Nanobody mutations against an archaeal protein phosphatase

Target, a protein phosphatase from Archaea (possibly a single domain of it): MDEVAEGLFVGTVDDAGATERLYERGITTIVSVIRGAPAGGYPADVTVVTVPMLDGPQNDLERFEQAVSHVLSVLQTDESLLVHCSAGASRSPAVAATALALADDIGLEAAVDQLVTRRSAVDPHEALIRQAARVYTM

Starting binder, a nanobody numbered sequentially along its chain: QVQLVESGGGLVQAGDSLRLSCAASGRIFSRSPMGWFRQAPGKERERVASITRFTGRTDYADSVKGRFTISRDNAKRTLYLQMNTLKPEDTAVYYCAAREFGGPYYWGQGTQVTVSS

Predicted starting complex, target first:
Amino acid sequence: MDEVAEGLFVGTVDDAGATERLYERGITTIVSVIRGAPAGGYPADVTVVTVPMLDGPQNDLERFEQAVSHVLSVLQTDESLLVHCSAGASRSPAVAATALALADDIGLEAAVDQLVTRRSAVDPHEALIRQAARVYTM
Amino acid sequence: QVQLVESGGGLVQAGDSLRLSCAASGRIFSRSPMGWFRQAPGKERERVASITRFTGRTDYADSVKGRFTISRDNAKRTLYLQMNTLKPEDTAVYYCAAREFGGPYYWGQGTQVTVSS
Repeated sequence: MDEVAEGLFVGTVDDAGATERLYERGITTIVSVIRGAPAGGYPADVTVVTVPMLDGPQNDLERFEQAVSHVLSVLQTDESLLVHCSAGASRSPAVAATALALADDIGLEAAVDQLVTRRSAVDPHEALIRQAARVYTM
Repeated sequence: QVQLVESGGGLVQAGDSLRLSCAASGRIFSRSPMGWFRQAPGKERERVASITRFTGRTDYADSVKGRFTISRDNAKRTLYLQMNTLKPEDTAVYYCAAREFGGPYYWGQGTQVTVSS
């Protein structure tokens, strides 16, 4: 998992089950955008919010918006959070970039560039970037 | 309750330096982009510098680039503006500002900076 901005982490489903690493990074909230869970489950002492998304044009815009809203809620606290999907490459980066753009009042392209710089695996599906743009302008 | 309180203004000579401080109360400091604005007599308020909360990106008005530096100290909940190589044109009331996500700007009361020839 990678810290893409202060207190905002993006990673894989395996990262979401890595109890010691989550603890070391001070992560107390997990936003999952998949239906599955890490092997062995989520750690008992973290708050988990799940908003399942599809990695493509079939994804419900309302689900994207809900995921962004949850991330923004946590960014308005002093907590650190992990946003994860399966590989941490598409769904969770798209959501995290959108939330970051809104929270810092920066352009969506600048927020995506920030994520790519901090996590080389970031390669969001174009359909999710289009949904990010719609949520960003709402 | 959110309050922003500026300090560090004064009367200086051209070429001098000043450091402005903005103490933030409440949750605004830890969650918002912040900035410095200024207003000279008879002019509109203009943005001088800004800094983002989570990415730490800074932006400056062209007239102050290379001379002014914005920074924040999260432990002290304080925003700074280091103003070097001051010019008479920098004379203004300087305001600290913060923008809560999706909401209005919050403003301090201002601190006067006067730069004489």

All structures and effects here were computed, not measured, and rest on how a structure prediction model rated the interface.

Design 1. R53Y and F101Y together ranked better than the start. In CDR2, R53 had formed a salt bridge with target E6; Y53 packed against that residue instead and kept the backbone hydrogen bond to target D104. In CDR3, Y101 lay against target L72 and L102, as F101 had. Binder R31 shifted from target Q76 toward T77 and D78, and binder F54 gained packing on target E6. The salt bridge was evidently dispensable, but neither mutation could be credited alone. This became the working design.

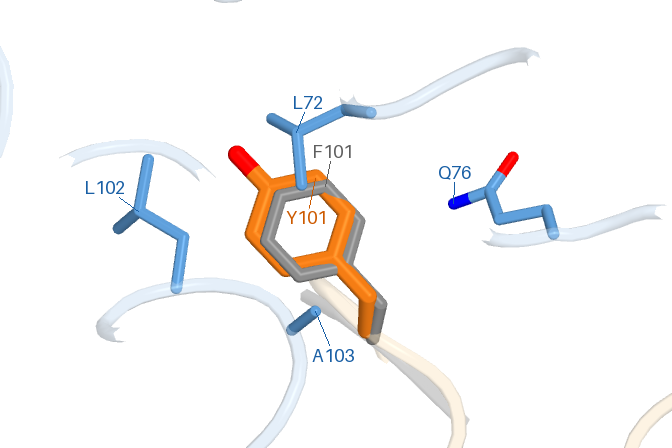
F101Y near target L72, Q76, L102 and A103, with the old side chain gray, the new one orange and the target's residues blue. Only one of the repeated predictions is pictured each time, with dashes for its possible hydrogen bonds; the text counts only contacts that most of the models share.

Design 2. G56M left the ranking about the same. G56, in CDR2, had only grazed target D104, and the methionine made no lasting contact with the target. Its hydrophobic side chain apparently found nothing to pack against, and it was not kept.

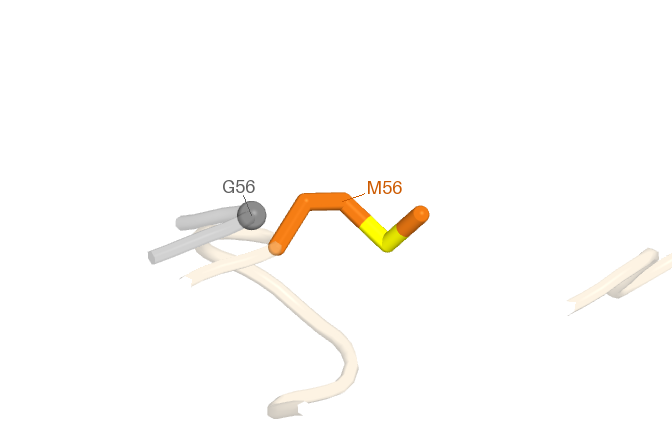
G56M, with no target residue close enough to be drawn.

Design 3. T55G ranked far worse, and the complex could not be modelled with confidence. T55, in CDR2, had packed against target L100 and Q114 and hydrogen bonded to target D104 through both backbone and side chain. Glycine has neither a hydroxyl to bond with nor a methyl to pack, and its flexibility may also have loosened the loop. T55 stayed.

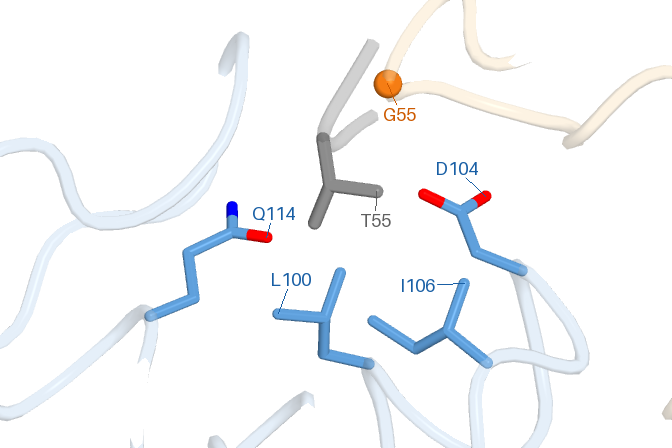
T55G beside target L100, D104, I106 and Q114.

Design 4. With F54E, computed binding fell sharply and no reliable pose emerged. The F54 ring in CDR2 had rested among target E6, L75, L100, A103 and D104, while its backbone hydrogen bonded to E6 and D104. Glutamate would put a negative charge in a partly hydrophobic site bordered by acids, a likely cause of the loss. The mutation was dropped.

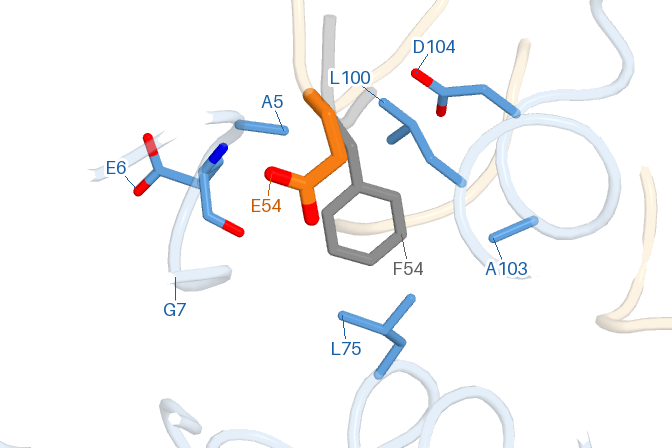
F54E, laid onto the earlier design's pose, among target A5, E6, G7, L75, L100, A103 and D104.

Design 5. T52R was predicted to be very harmful. T52, in CDR2, had packed on target D104 and hydrogen bonded to it, whereas the arginine variant had no dependable placement. A positive charge might seem a good partner for aspartate, but this position probably needs a short side chain that fits close against it. T52 was retained.

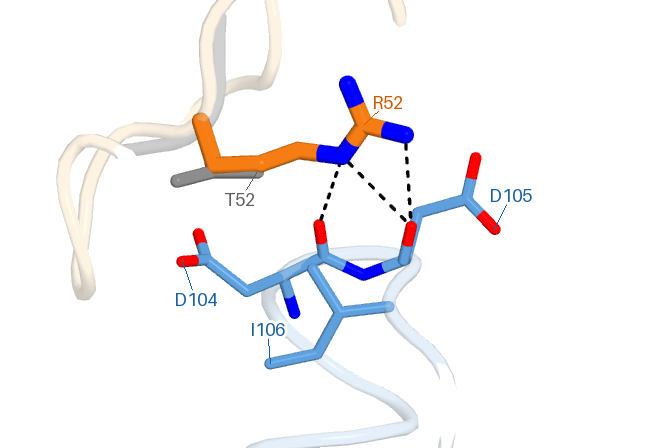
T52R near target D104, D105 and I106.

Design 6. T55D ranked far below the working design and left the binding mode uncertain. Aspartate is close to threonine in size, but it would replace a hydrogen bond donor with a negative charge beside target D104, and it lacks a methyl for target L100. As with glycine, losing threonine's mix of bonding and packing seemed the likely problem. It was not adopted.

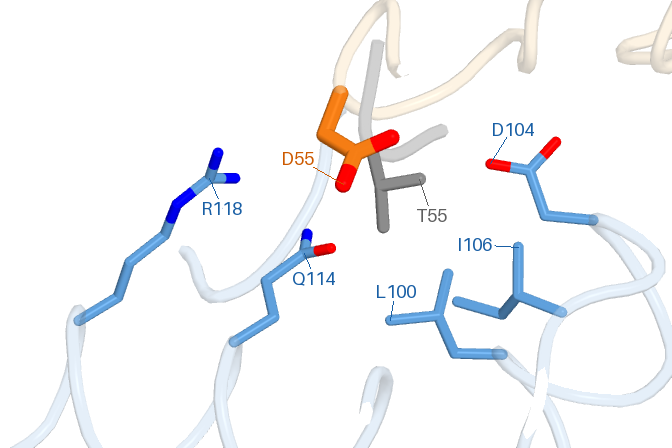
T55D near target L100, D104, I106, Q114 and R118.

Design 7. F54I with R57K sent computed binding steeply down, with no trustworthy pose. Isoleucine is hydrophobic, but its branched shape may not cover the surface that the flat F54 ring did. R57, also in CDR2, had packed on target I106, a contact lysine might not reproduce. The two effects could not be separated, and both mutations were discarded.

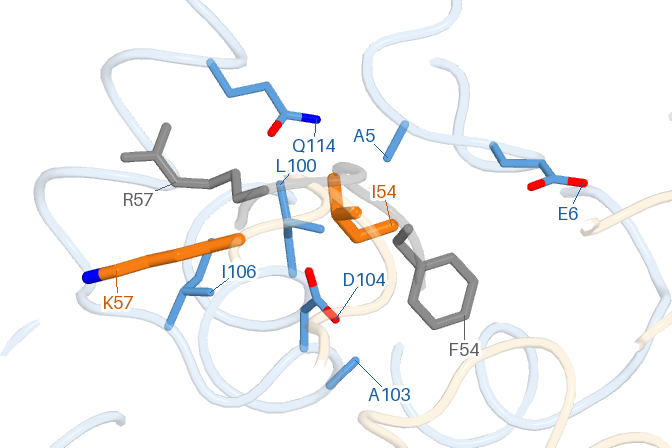
F54I and R57K with target A5, E6, L100, A103, D104, I106 and Q114.

Design 8. The combination of R27T, P33Y and G56R ranked worse. In CDR1, R27 had brushed target Q76, T77 and D78, while T27 held no contact. P33, in the same loop, had packed on target D104, which the larger tyrosine hardly reached. R56 gained a salt bridge with target E6, yet that did not make the set favorable. Weaker packing at position 33 may have contributed, and none of the three was kept.

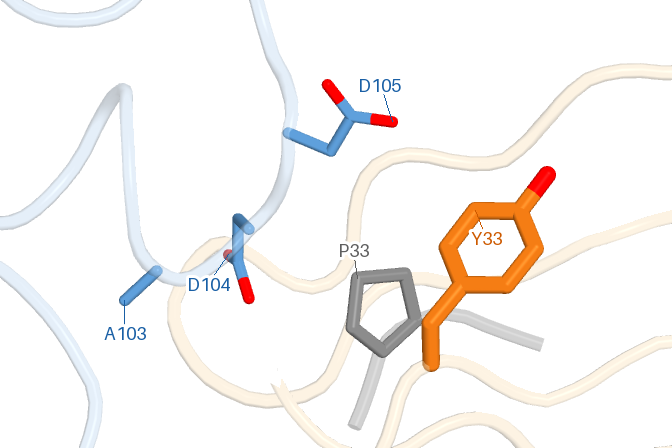
P33Y beside target A103, D104 and D105.

Design 9. F54N was predicted to be strongly harmful, and the model could not settle on a pose. Asparagine is uncharged, so repulsion alone could not account for the results at this position. The small polar amide probably left the surface of target L75, L100 and A103 poorly covered. F54 remained.

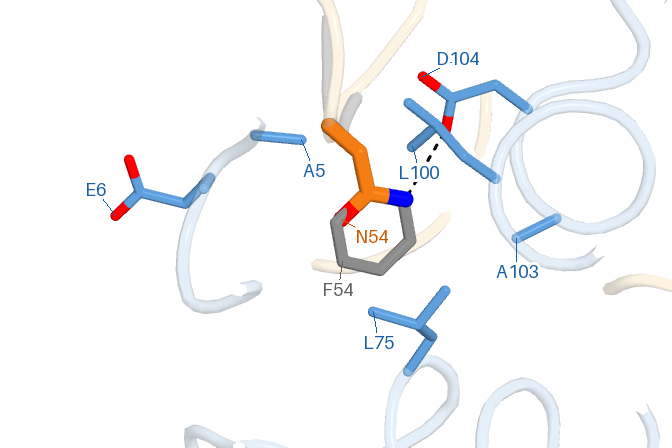
F54N among target A5, E6, L75, L100, A103 and D104.

Design 10. T52E ranked far worse, again without a credible complex. Glutamate would remove the threonine hydroxyl and bring a like charge up to target D104. Since arginine had also fared badly here, side chain length and the lost hydrogen bond offered a better common explanation than charge. The working design was unchanged.

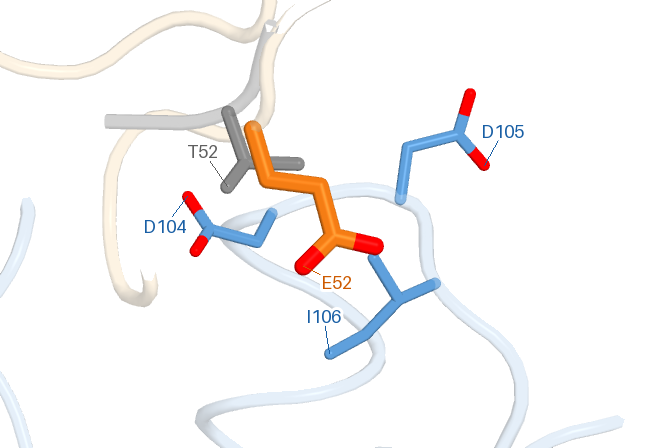
T52E, laid onto the earlier design's pose, near target D104, D105 and I106.

Design 11. Computed binding went down with T52S, R99K and Y101R. S52 still packed on target D104 but now hydrogen bonded to its backbone. In CDR3, K99 preserved the salt bridge that R99 had made with target D105. R101 made only glancing contact with target L72 and L102, and binder R31 lost its packing on target D78. Taking an aromatic ring off two leucines was a plausible cause, though it was not isolated. The set was dropped.

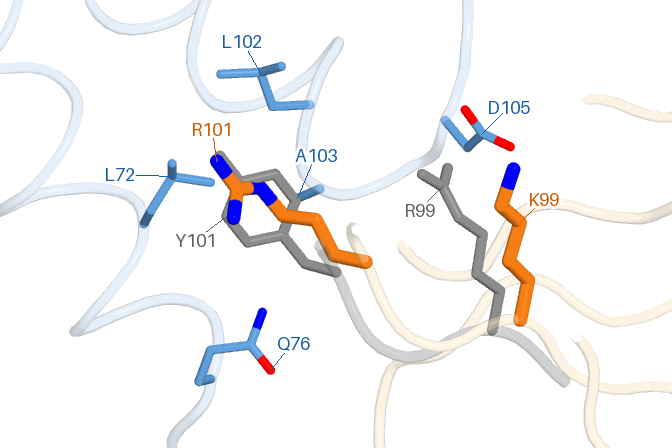
Y101R and R99K with target L72, Q76, L102, A103 and D105.

Design 12. R99K alone ranked better. R99 had formed a salt bridge with target D105, and this time the lysine had no steady contact with the target, so the contacts did not explain the gain. The result did suggest that the bridge was unnecessary and that design 11 had suffered from its other mutations. K99 entered the working design.

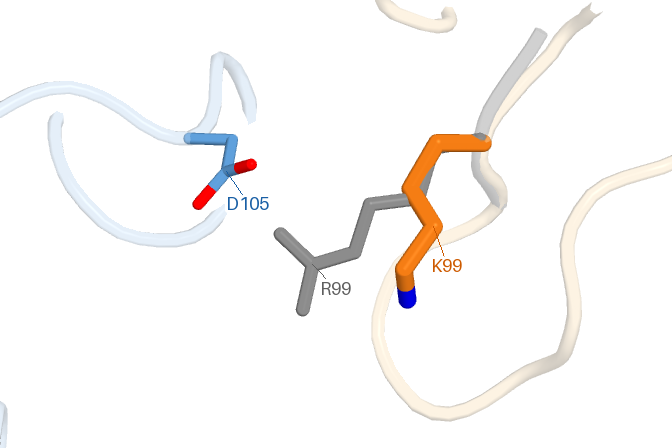
R99K near target D105.

Design 13. P33K, Y53R and Y101F together ranked far worse. K33 scarcely met target D104, despite their opposite charges. R53 recovered the salt bridge with target E6, and F101 packed on target L102 and A103 instead of L72 and L102. Binder R31 lost its hydrogen bonds to the backbone of target T77 and D78 and gained one to that of Q76. Undoing design 1 and weakening the packing at position 33 may both have mattered. None was carried forward.

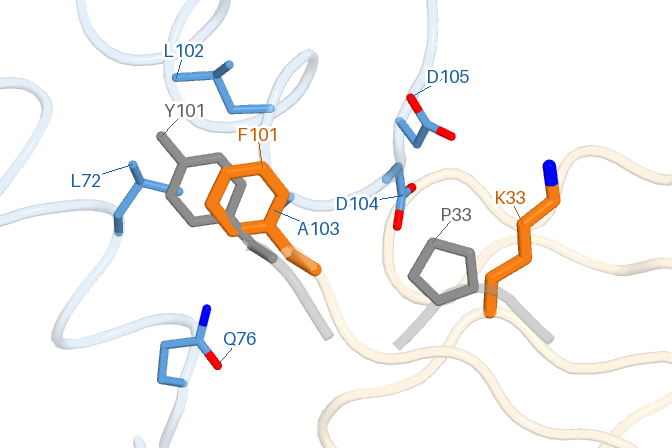
Y101F and P33K with target L72, Q76, L102, A103, D104 and D105.

Design 14. P33I was predicted to be harmful. Isoleucine kept proline's packing on target D104 and extended it to D105, so the contacts gave no clear reason for the decline. Proline's rigidity may have helped shape CDR1. P33 stayed in the working design.

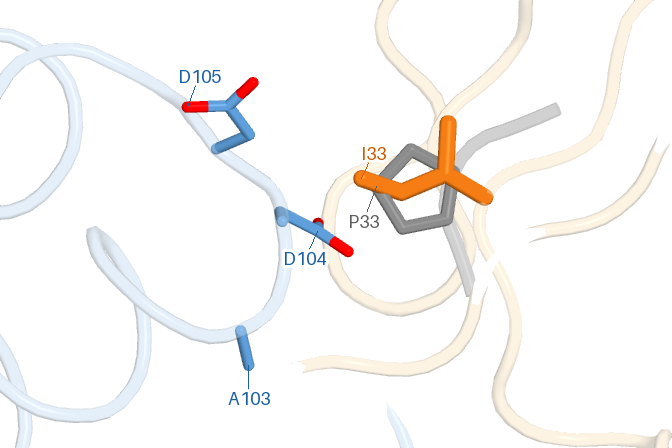
P33I beside target A103, D104 and D105.

Design 15. Y53K with F54L brought a large drop in computed binding. K53 retained the backbone hydrogen bond to target D104 but neither packed on target E6 nor formed a salt bridge with it. L54 kept its backbone bonds and still reached target L75, L100 and D104, but lost the packing on E6 and A103. New contacts from binder S30 to target D78 and binder R31 to target Q76 did not compensate. The two rings probably covered this surface more fully, and both were retained.

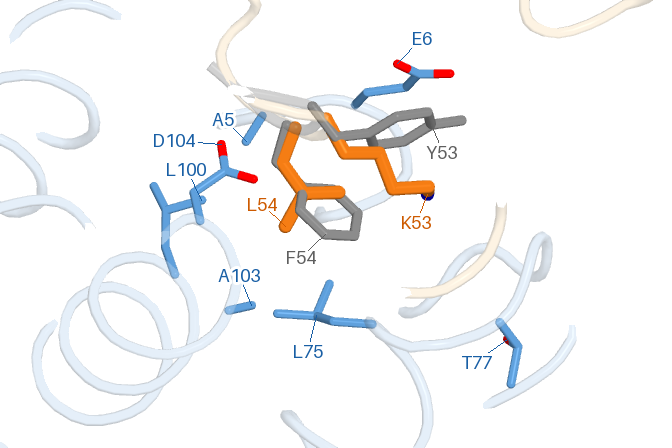
F54L and Y53K among target A5, E6, L75, T77, L100, A103 and D104.

Design 16. Y53R paired with R57Y ranked worse. R53 again made a salt bridge with target E6, and binder R31 again left target T77 and D78 for Q76, as in design 13. R57 had packed on target I106 and hydrogen bonded to the backbone of target A110; tyrosine did neither. Either the R31 shift or the lost R57 contacts could have been responsible, and the pair was set aside.

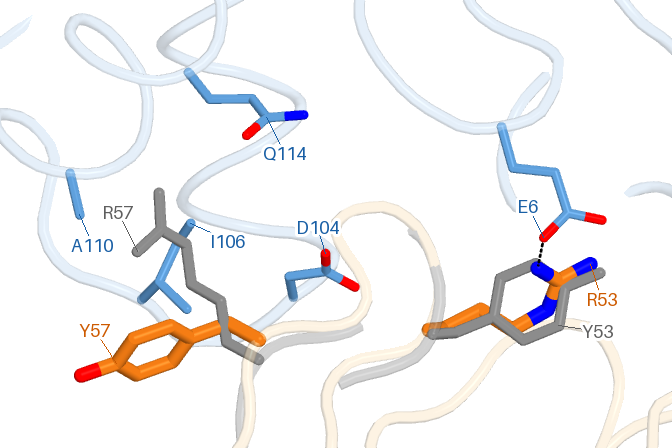
R57Y and Y53R with target E6, D104, I106, A110 and Q114.

Design 17. P33I, E100R and G103E were jointly predicted to be helpful. In CDR3, E100 had made no steady contact, whereas R100 formed a salt bridge with target D78 and a hydrogen bond to the backbone of target Q76. E103, like the glycine before it, stayed off the target, and I33 packed on target D104 and D105. Target E6 gained a salt bridge from binder R31 and a hydrogen bond from binder Y53. Binder F54 added packing on target A5 but lost its backbone bond to E6, and R31 lost its bond to the D78 backbone. Since P33I alone had ranked worse, the charge reversal near D78 was the likeliest source of the gain, though it was never tried separately. All three joined the working design.

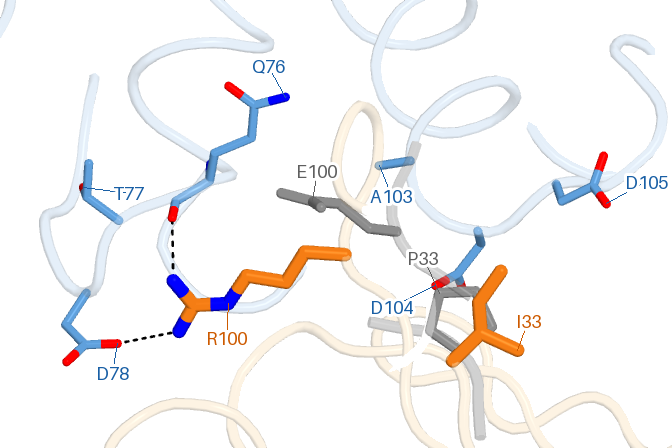
P33I and E100R with target Q76, T77, D78, A103, D104 and D105.

Design 18. T52Y ranked far worse. Tyrosine still packed on target D104 but lost threonine's hydrogen bond, presumably because its hydroxyl sits too far out. The new contacts of binder R31, Y53 and F54 with target E6 and A5 also disappeared, while the two backbone bonds lost in design 17 returned. This fit the need for a small residue at position 52, and the mutation was not kept.

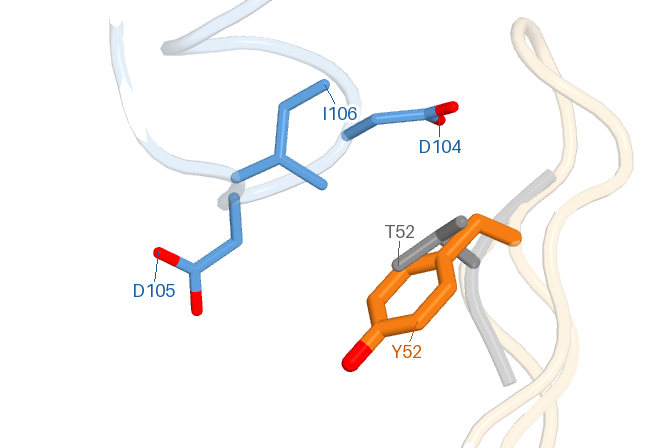
T52Y near target D104, D105 and I106.

Design 17 was the best overall. It carried P33I, R53Y, R99K, E100R, F101Y and G103E, ranked far better than the start, and had a confidently predicted interface.

Final binder: QVQLVESGGGLVQAGDSLRLSCAASGRIFSRSIMGWFRQAPGKERERVASITYFTGRTDYADSVKGRFTISRDNAKRTLYLQMNTLKPEDTAVYYCAAKRYGEPYYWGQGTQVTVSS

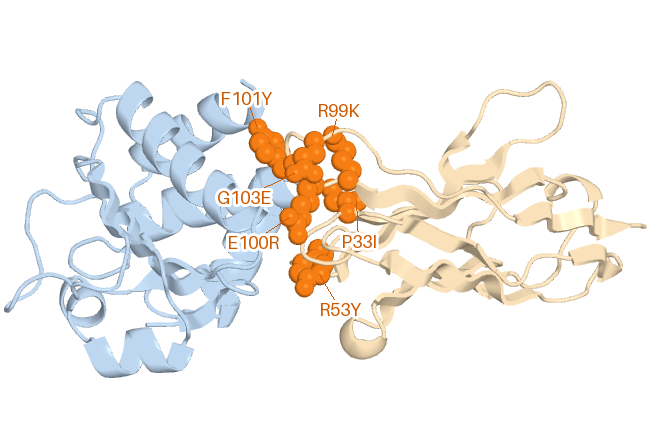
The whole final complex, with the target pale blue, the binder pale orange and the side chains that differ from the start as orange spheres.

The predictions favored a binder whose CDR2 closed around target D104, with short hydroxyl-bearing threonines at 52 and 55 and backbone hydrogen bonds from residues 53 to 55. They favored phenylalanine at 54, against target L75, L100 and A103, and tyrosine at 53, against target E6. Binder R57 on target I106 and an aromatic ring at 101 on target L72 and L102 also appeared useful, though they were only changed alongside other residues. Arginines at 31 and 100 suited target E6 and the Q76 to E79 stretch, offering both charge pairing and hydrogen bonds to backbone.

The predictions disfavored long or bulky side chains at 52, glycine or aspartate at 55, and polar residues at 54, where aliphatic ones also fared poorly in paired mutations. Isoleucine at 33 was accepted only in combination. Although the site is acidic, salt bridges from positions 53, 56 and 99 were no guarantee of better computed binding, and close fit around target D104 appeared to matter more.